A minibinder against a rhodanese-like domain

The starting design is a 74-residue minibinder that lays its beta strands against a rhodanese-like domain-containing protein from a Chitinophagales bacterium. Every structure and outcome here is a model's prediction, and no binding was measured.

Target: MNTMIPSITLHELKNLLEKDHEKVLLIDVRSKEEFETQHIPGAVNIPASELKELEQNSTERKTIVTICNHGGNRSQNAAQAFRDSGAKNSHYLEGGTAGWFDQETKVSSIH

Starting binder: PPREVLVDEVITESGPAYTAVDEDGEPVRLAVRALRRDENGRRVAIVVLLVRKRLRTATYRIEGRRLVFVREDN

Folding the sequences together gives this model.
């Protein structure tokens, strides 16, 4: 449906990783080639076309954050797919991979 | 999770994806979430694995290119 898919901001993600690093699954749904070029540290690559192959109960008890380049359709659709399969705590990352590295660059430049 | 995983290069940092196989030679897709040391100073990796269509989070002890299973992290 056109209901908004829950998102997580870069700030919220960094906080979550600091608190419960092991309880977060970072799932990069871009192509293998996009992932190998640059990806958020610790993300596992599961291209969007492969998501239907996952067992439905494989992500229970984890916070799932789906990632694409900018938080667009691939990551939003992936988060919805995880939620439809029972992973109720699934979100897409606002700003995506580009936002993550752009924010890191700004922080480094300030100091 | 696999009892052992062989990676294609020595793990020196978290973040990069590694090409890996399990003890049976089957491909394992894995990402290193964190690197830590255990109570004996041995390096351990917290990894996310895709194995037989299941995503698993587990702790492995690092012995060169070999990862040795310690525990699954639910």
């Amino acid at each position: 449906m056109n209901t908004m898919i829950p998102s997580i901001t870069l700030h919220e993600l960094k906080n979550l990783l600091e608190k419960d690093h092991e309880k977060v699954l970072l799932i990069d749904v871009r192509s293998k080639e996009e992932f190998e070029t640059q990806h958020i540290p610790g993300a596992v690559n599961i291209p969007a076309s492969e998501l239907k192959e996952l067992e439905q109960n494989s992500t229970e008890r984890k916070t799932i954050v789906t990632i694409c380049n900018h938080g667009g359709n691939r990551s939003q659709n992936a988060a919805q797919a995880f939620r439809d399969s029972g992973a109720k705590n699934s979100h897409y990352l606002e700003g995506g991979t580009a936002g993550w590295f752009d924010q890191e660059t700004k922080v480094s430049s300030i100091h | 999770p696999p009892r052992e995983v062989l990676v294609d290069e020595v793990i020196t940092e978290s973040g990069p994806a590694y090409t890996a196989v399990d003890e049976d030679g089957e491909p394992v897709r894995l990402a290193v979430r964190a690197l830590r040391r255990d109570e004996n100073g041995r390096r351990v990796a917290i990894v996310v694995l895709l194995v037989r269509k299941r995503l698993r989070t587990a702790t492995y002890r690092i012995e060169g290119r070999r990862l040795v299973f310690v525990r699954e992290d639910n």

The binder's Ala31 and Val48 cover the target's Val44, and its Leu55 rests on the target's Ile46, with salt bridges around this hydrophobic patch. Below, edited residues are always the binder's, and the residues they touch are the target's.

The first mutant has arginine in place of Asn74, which grazes Arg61 and Lys62 from the end of the chain. This appears to have no effect on predicted binding. Arginine makes the same glancing contact, so the starting design stays.

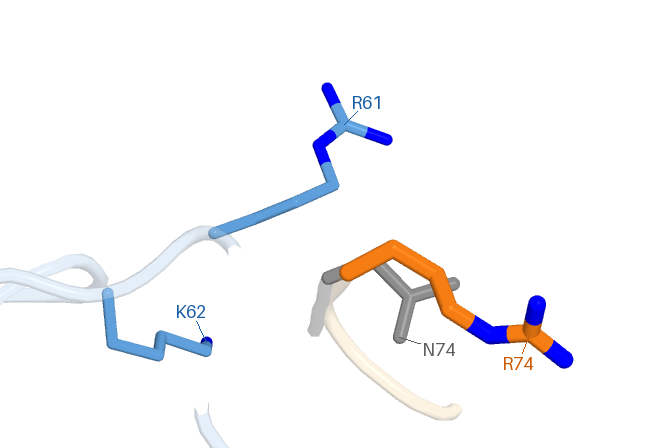
Arginine in place of Asn74 near the target's Arg61 and Lys62, with the old side chain gray, the new one orange and target residues blue. Here and below, any dashes link polar atoms that lie close in one sampled model; the description keeps to bonds found in a majority of the models.

Next come alanine in place of Pro16, which brushes His39, methionine in place of Arg36, salt-bridged to Glu22, and tryptophan in place of Leu55, against Ile46 and Thr59. Put simply, the binder is predicted to stick far less tightly. No reliable pose emerges; lost charge pairing or added bulk could be responsible.

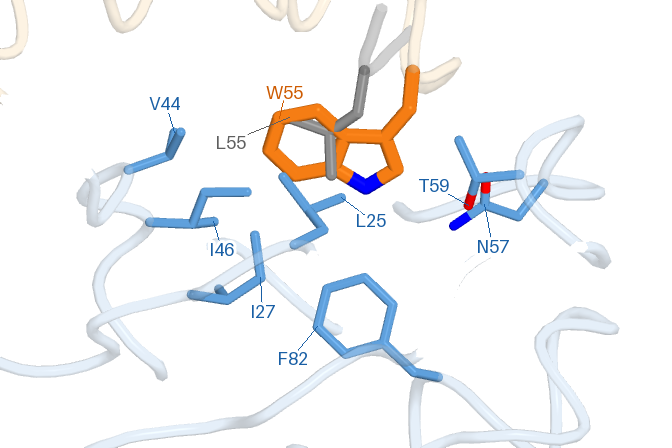
Tryptophan in place of Leu55, with the target's Ile46, Thr59 and Phe82.

Another mutant has alanine in place of Glu13, which lacks a steady contact, tyrosine in place of Ala17, against Phe35, and serine in place of Arg33, which hydrogen-bonds to His21 and Val24. The computed verdict is a gain, making this the best design so far. Ala13 and Tyr17 hold no steady contact and Ser33 only skims Gly42 and Val44, but the binder's Pro16 now meets Phe35, and its Tyr18 meets Lys32 and Asn45. The loop may be better seated, though no single edit can claim the credit.

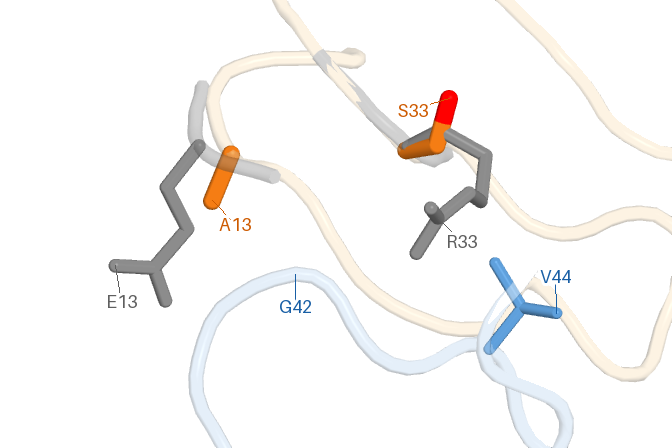
Serine in place of Arg33 and alanine in place of Glu13, with the target's Gly42 and Val44 and the old binder laid onto the new pose.

On that background, glutamine goes in place of Arg29, paired with Glu50, leucine in place of Val48, on Val44, and tryptophan in place of Arg54, paired with Glu55. With these edits, modelled binding weakens. Gln29 reaches Val44 and Asn45, Leu48 adds Leu25, and Trp54 lies against Glu55 and Asn57. But the pose shifts, and losing the salt bridges and the new loop contacts may outweigh that packing.

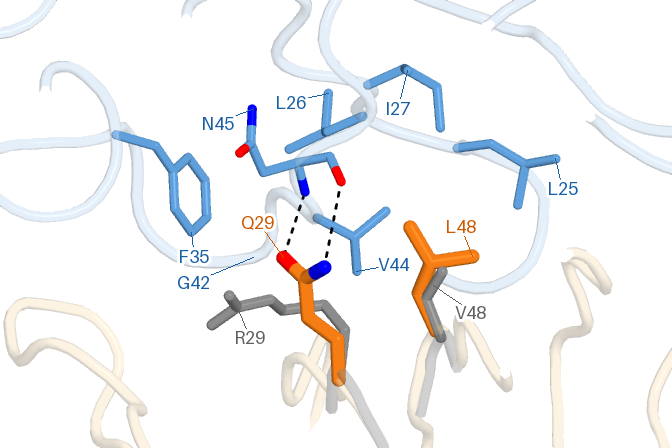
Glutamine in place of Arg29 and leucine in place of Val48, with the target's Leu25, Val44 and Asn45 and the old binder laid onto the new pose.

Suppose tyrosine goes in place of Val48, on Val44, methionine in place of Arg52, which skims Glu55, and valine in place of Glu72, which skims Ser58. The predicted verdict is severe impairment. The binder finds no dependable placement, perhaps because tyrosine crowds a spot that suits valine.

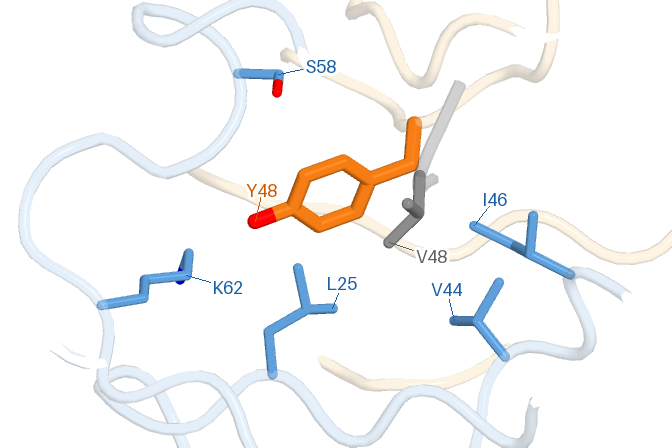
Tyrosine in place of Val48, with the target's Leu25, Val44 and Ile46.

The next mutant combines valine in place of Ala31, on Val44, glutamine in place of Arg54, paired with Glu55, and threonine in place of Leu55, now on Phe82. These appear to impair predicted binding badly. The pose is uncertain, and crowding, lost charge and a smaller, more polar residue at 55 are all possible causes.

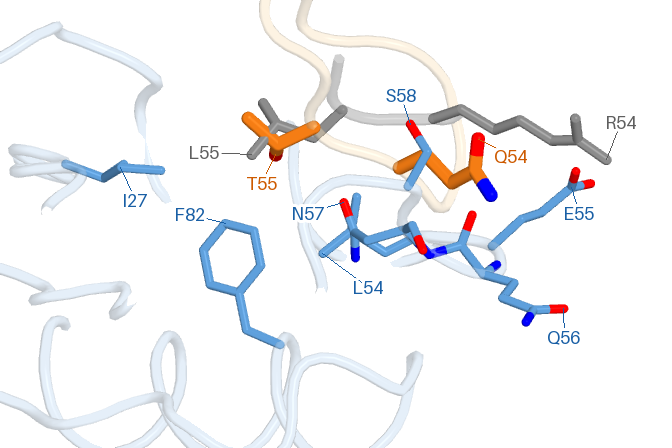
Threonine in place of Leu55 and glutamine in place of Arg54, laid onto the earlier pose beside the target's Glu55 and Phe82.

Then comes proline in place of Ser14, a loop residue with no lasting contact. Put simply, the binder is expected to stick less tightly. Proline finds no partner either, so contacts do not explain this; it may constrain the loop awkwardly.

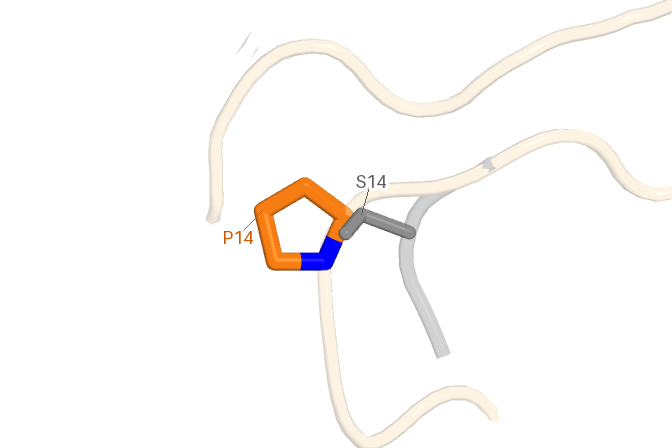
Proline in place of Ser14, with no target residue close enough to draw.

Another mutant puts alanine in place of Arg29 and aspartate in place of Leu50, both of which touch Glu50, and histidine in place of Arg54, paired with Glu55. The computed verdict is a heavy loss. No credible pose remains, plausibly because the edits strip positive charge from an acidic surface and add a negative one.

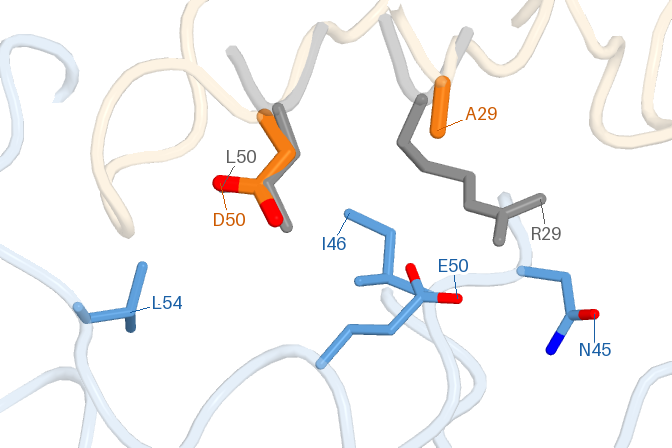
Alanine in place of Arg29 and aspartate in place of Leu50, laid onto the earlier pose near the target's Glu50.

Next are lysine in place of Arg29, paired with Glu50, arginine in place of Ala31, on Val44, and threonine in place of Leu55, on Phe82. With these, modelled binding weakens sharply. The model cannot settle on a pose. Lysine keeps the charge, so I suspect the polar residues facing the hydrophobic patch.

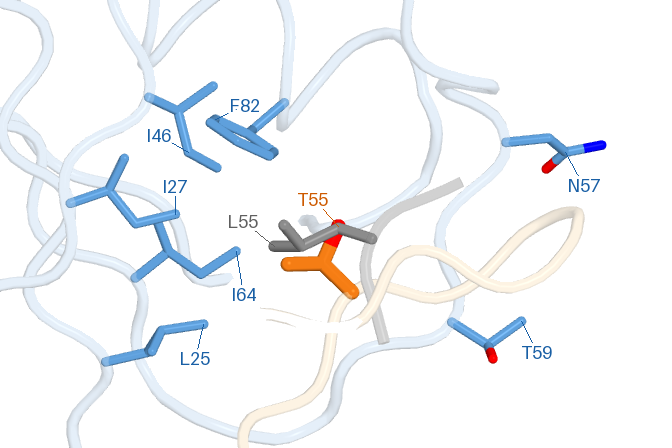
Threonine in place of Leu55, with the target's Leu25, Ile46 and Phe82.

If threonine is introduced in place of Pro16, which rests on Phe35, the predicted verdict is a large improvement, and this becomes the best design so far. Thr16 has no steady partner. Instead the binder's Gly15 hydrogen-bonds backbone to backbone with Gly42, and its Tyr17 settles on Phe35 and Val44, while its Tyr18 lets go. Removing the proline ring probably lets the loop rearrange.

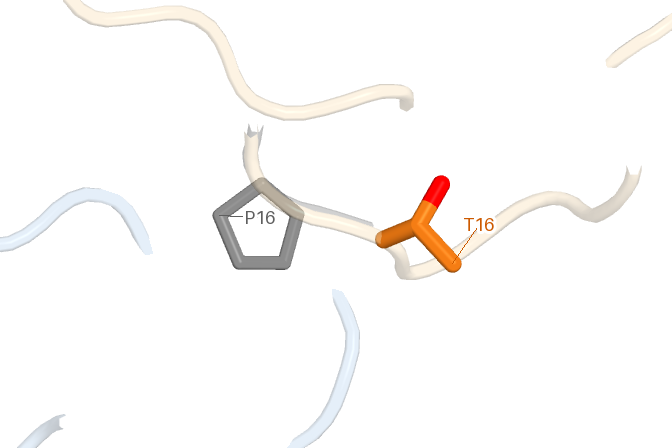
Threonine in place of Pro16, with the old binder laid onto the new pose and no target residue close enough to draw.

The following mutant has phenylalanine in place of Tyr17, the ring on Phe35 and Val44. This appears to improve predicted binding, and it is carried forward. The pose shifts and Phe17 lies on Val44 and Ile46, a greasy surface that may suit a ring without a hydroxyl. The binder's Gly15 now pairs with the Asn45 backbone and its Arg36 engages His21, while its Arg29 gives up Glu50.

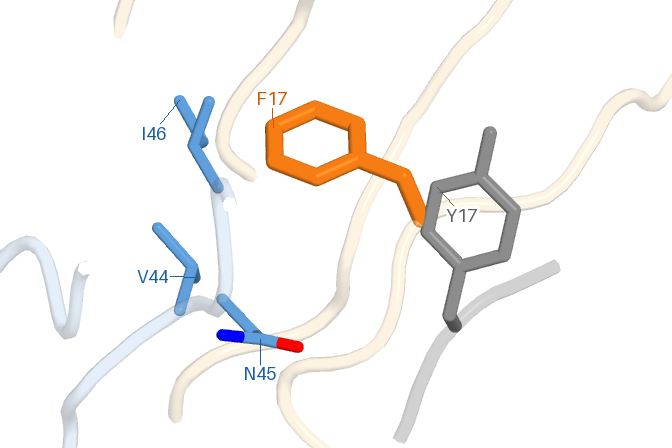
Phenylalanine in place of Tyr17, with the target's Val44, Asn45 and Ile46 and the old binder laid onto the new pose.

Now glycine goes in place of Glu9 and glutamate in place of Thr19, neither in steady contact, with aspartate in place of Arg36, which packs against and hydrogen-bonds to His21. Put simply, the binder is predicted to hold less tightly. None of the new residues keeps hold of the target, and losing His21 is a likely contributor.

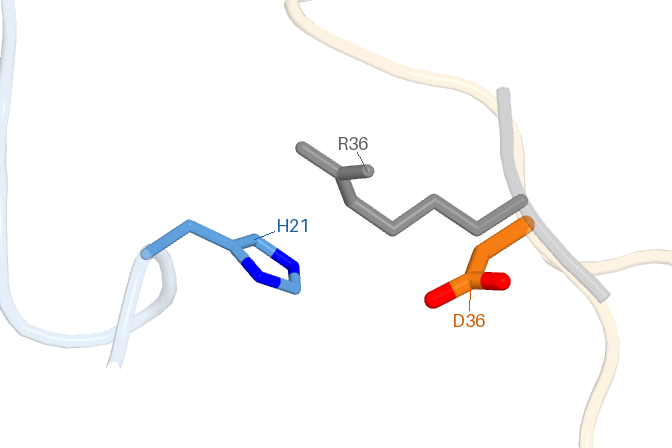
Aspartate in place of Arg36, with the target's His21.

Next is phenylalanine in place of Asp73, which sits near the like-charged Glu22 and makes a backbone hydrogen bond to Lys62. The computed verdict is a large loss. Phe73 packs against Ser58, but the binder shifts, its Phe17 leaves Val44 and Ile46, and its Gly15 leaves Asn45. Any relief of repulsion seems too small to pay for that.

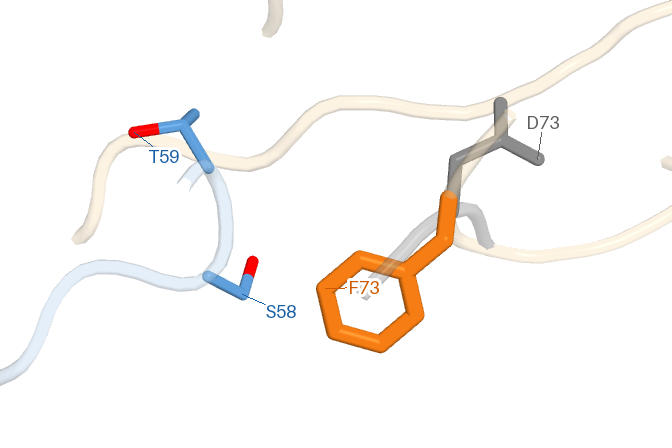
Phenylalanine in place of Asp73, with the target's Ser58 and Thr59 and the old binder laid onto the new pose.

Another mutant has only tryptophan in place of Leu55, which by now nestles among Leu25, Ile46, Leu54 and Phe82. With this edit, modelled binding weakens greatly. Trp55 keeps Leu54 and Phe82 but trades Leu25 and Ile46 for Glu60 and Ile64, and the binder's Phe17 loses Val44. The ring seems to fit this pocket poorly.

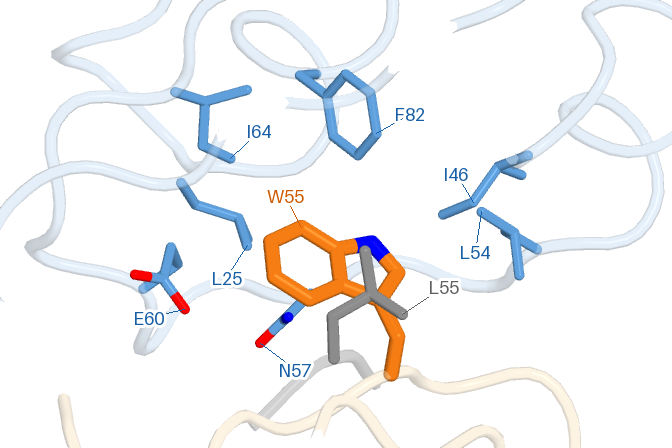
Tryptophan in place of Leu55, with the target's Leu25, Ile46, Leu54, Glu60, Ile64 and Phe82.

Suppose instead that glycine goes in place of both Ala31, on Val44, and Leu55, in its pocket, with aspartate in place of Asn74, which grazes Lys62. The predicted verdict is severe impairment. No trustworthy pose results; glycines would leave the hydrophobic patch bare and could loosen the strands.

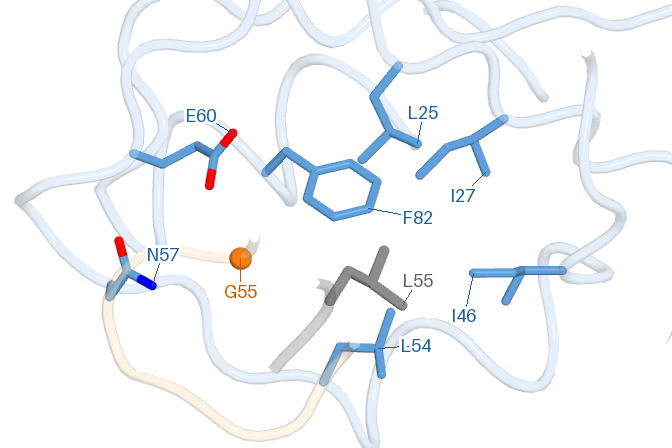
Glycine in place of Leu55, laid onto the earlier pose with the target's Leu25, Ile46, Leu54 and Phe82.

Then come proline in place of Arg29, now without a steady partner, isoleucine in place of the pocket-filling Leu55, and serine in place of Asp73, near Glu22 and bonded to Lys62. These appear to impair predicted binding greatly. In a shifted pose, Pro29 brushes Glu50, Ile55 holds only Thr59 and Phe82, Ser73 has no steady contact, and the binder's Phe17 loses its seat. Proline may distort the strand, or isoleucine may be the wrong shape.

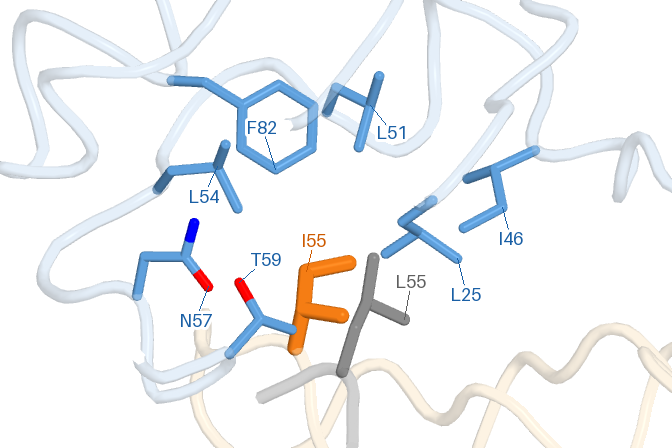
Isoleucine in place of Leu55, with the target's Leu25, Ile46, Thr59 and Phe82.

The best design overall is the mutant that introduced Phe17, carrying Ala13, Thr16 and Ser33 as well. It is predicted to bind far better than the start, with a confidently modelled interface.

Final binder: PPREVLVDEVITASGTFYTAVDEDGEPVRLAVSALRRDENGRRVAIVVLLVRKRLRTATYRIEGRRLVFVREDN

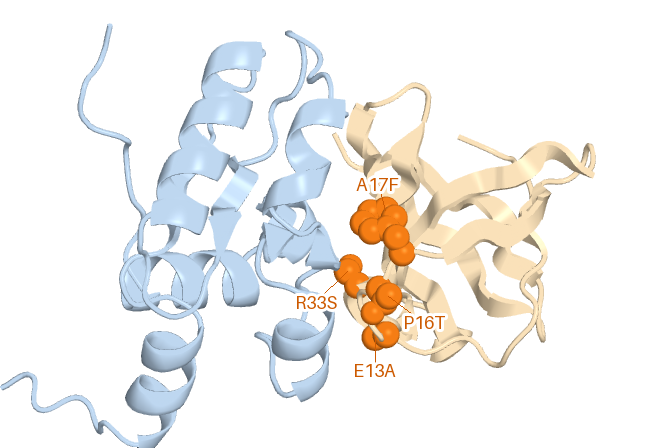
The final complex, with the target pale blue, the binder pale orange and side chains that differ from the start as orange spheres.

The predictions favor close hydrophobic cover of the target's Leu25, Val44, Ile46, Leu54 and Phe82. On the binder, that means phenylalanine at 17, leucine at 55, and compact Ala31 and Val48, though those last two were only changed alongside other edits. The binder's loop does better with threonine than proline at 16, and its Gly15 ends up paired with the target's Asn45 backbone. Around the rim, the binder's Arg36 holds His21, Arg71 pairs with Glu22, Lys53 bonds to the Glu55 backbone, and Thr57 and Asp73 meet Lys62. The predictions argue against proline at binder position 14, tryptophan at 55 and phenylalanine at 73, and more tentatively against polar residues or glycine over the hydrophobic patch.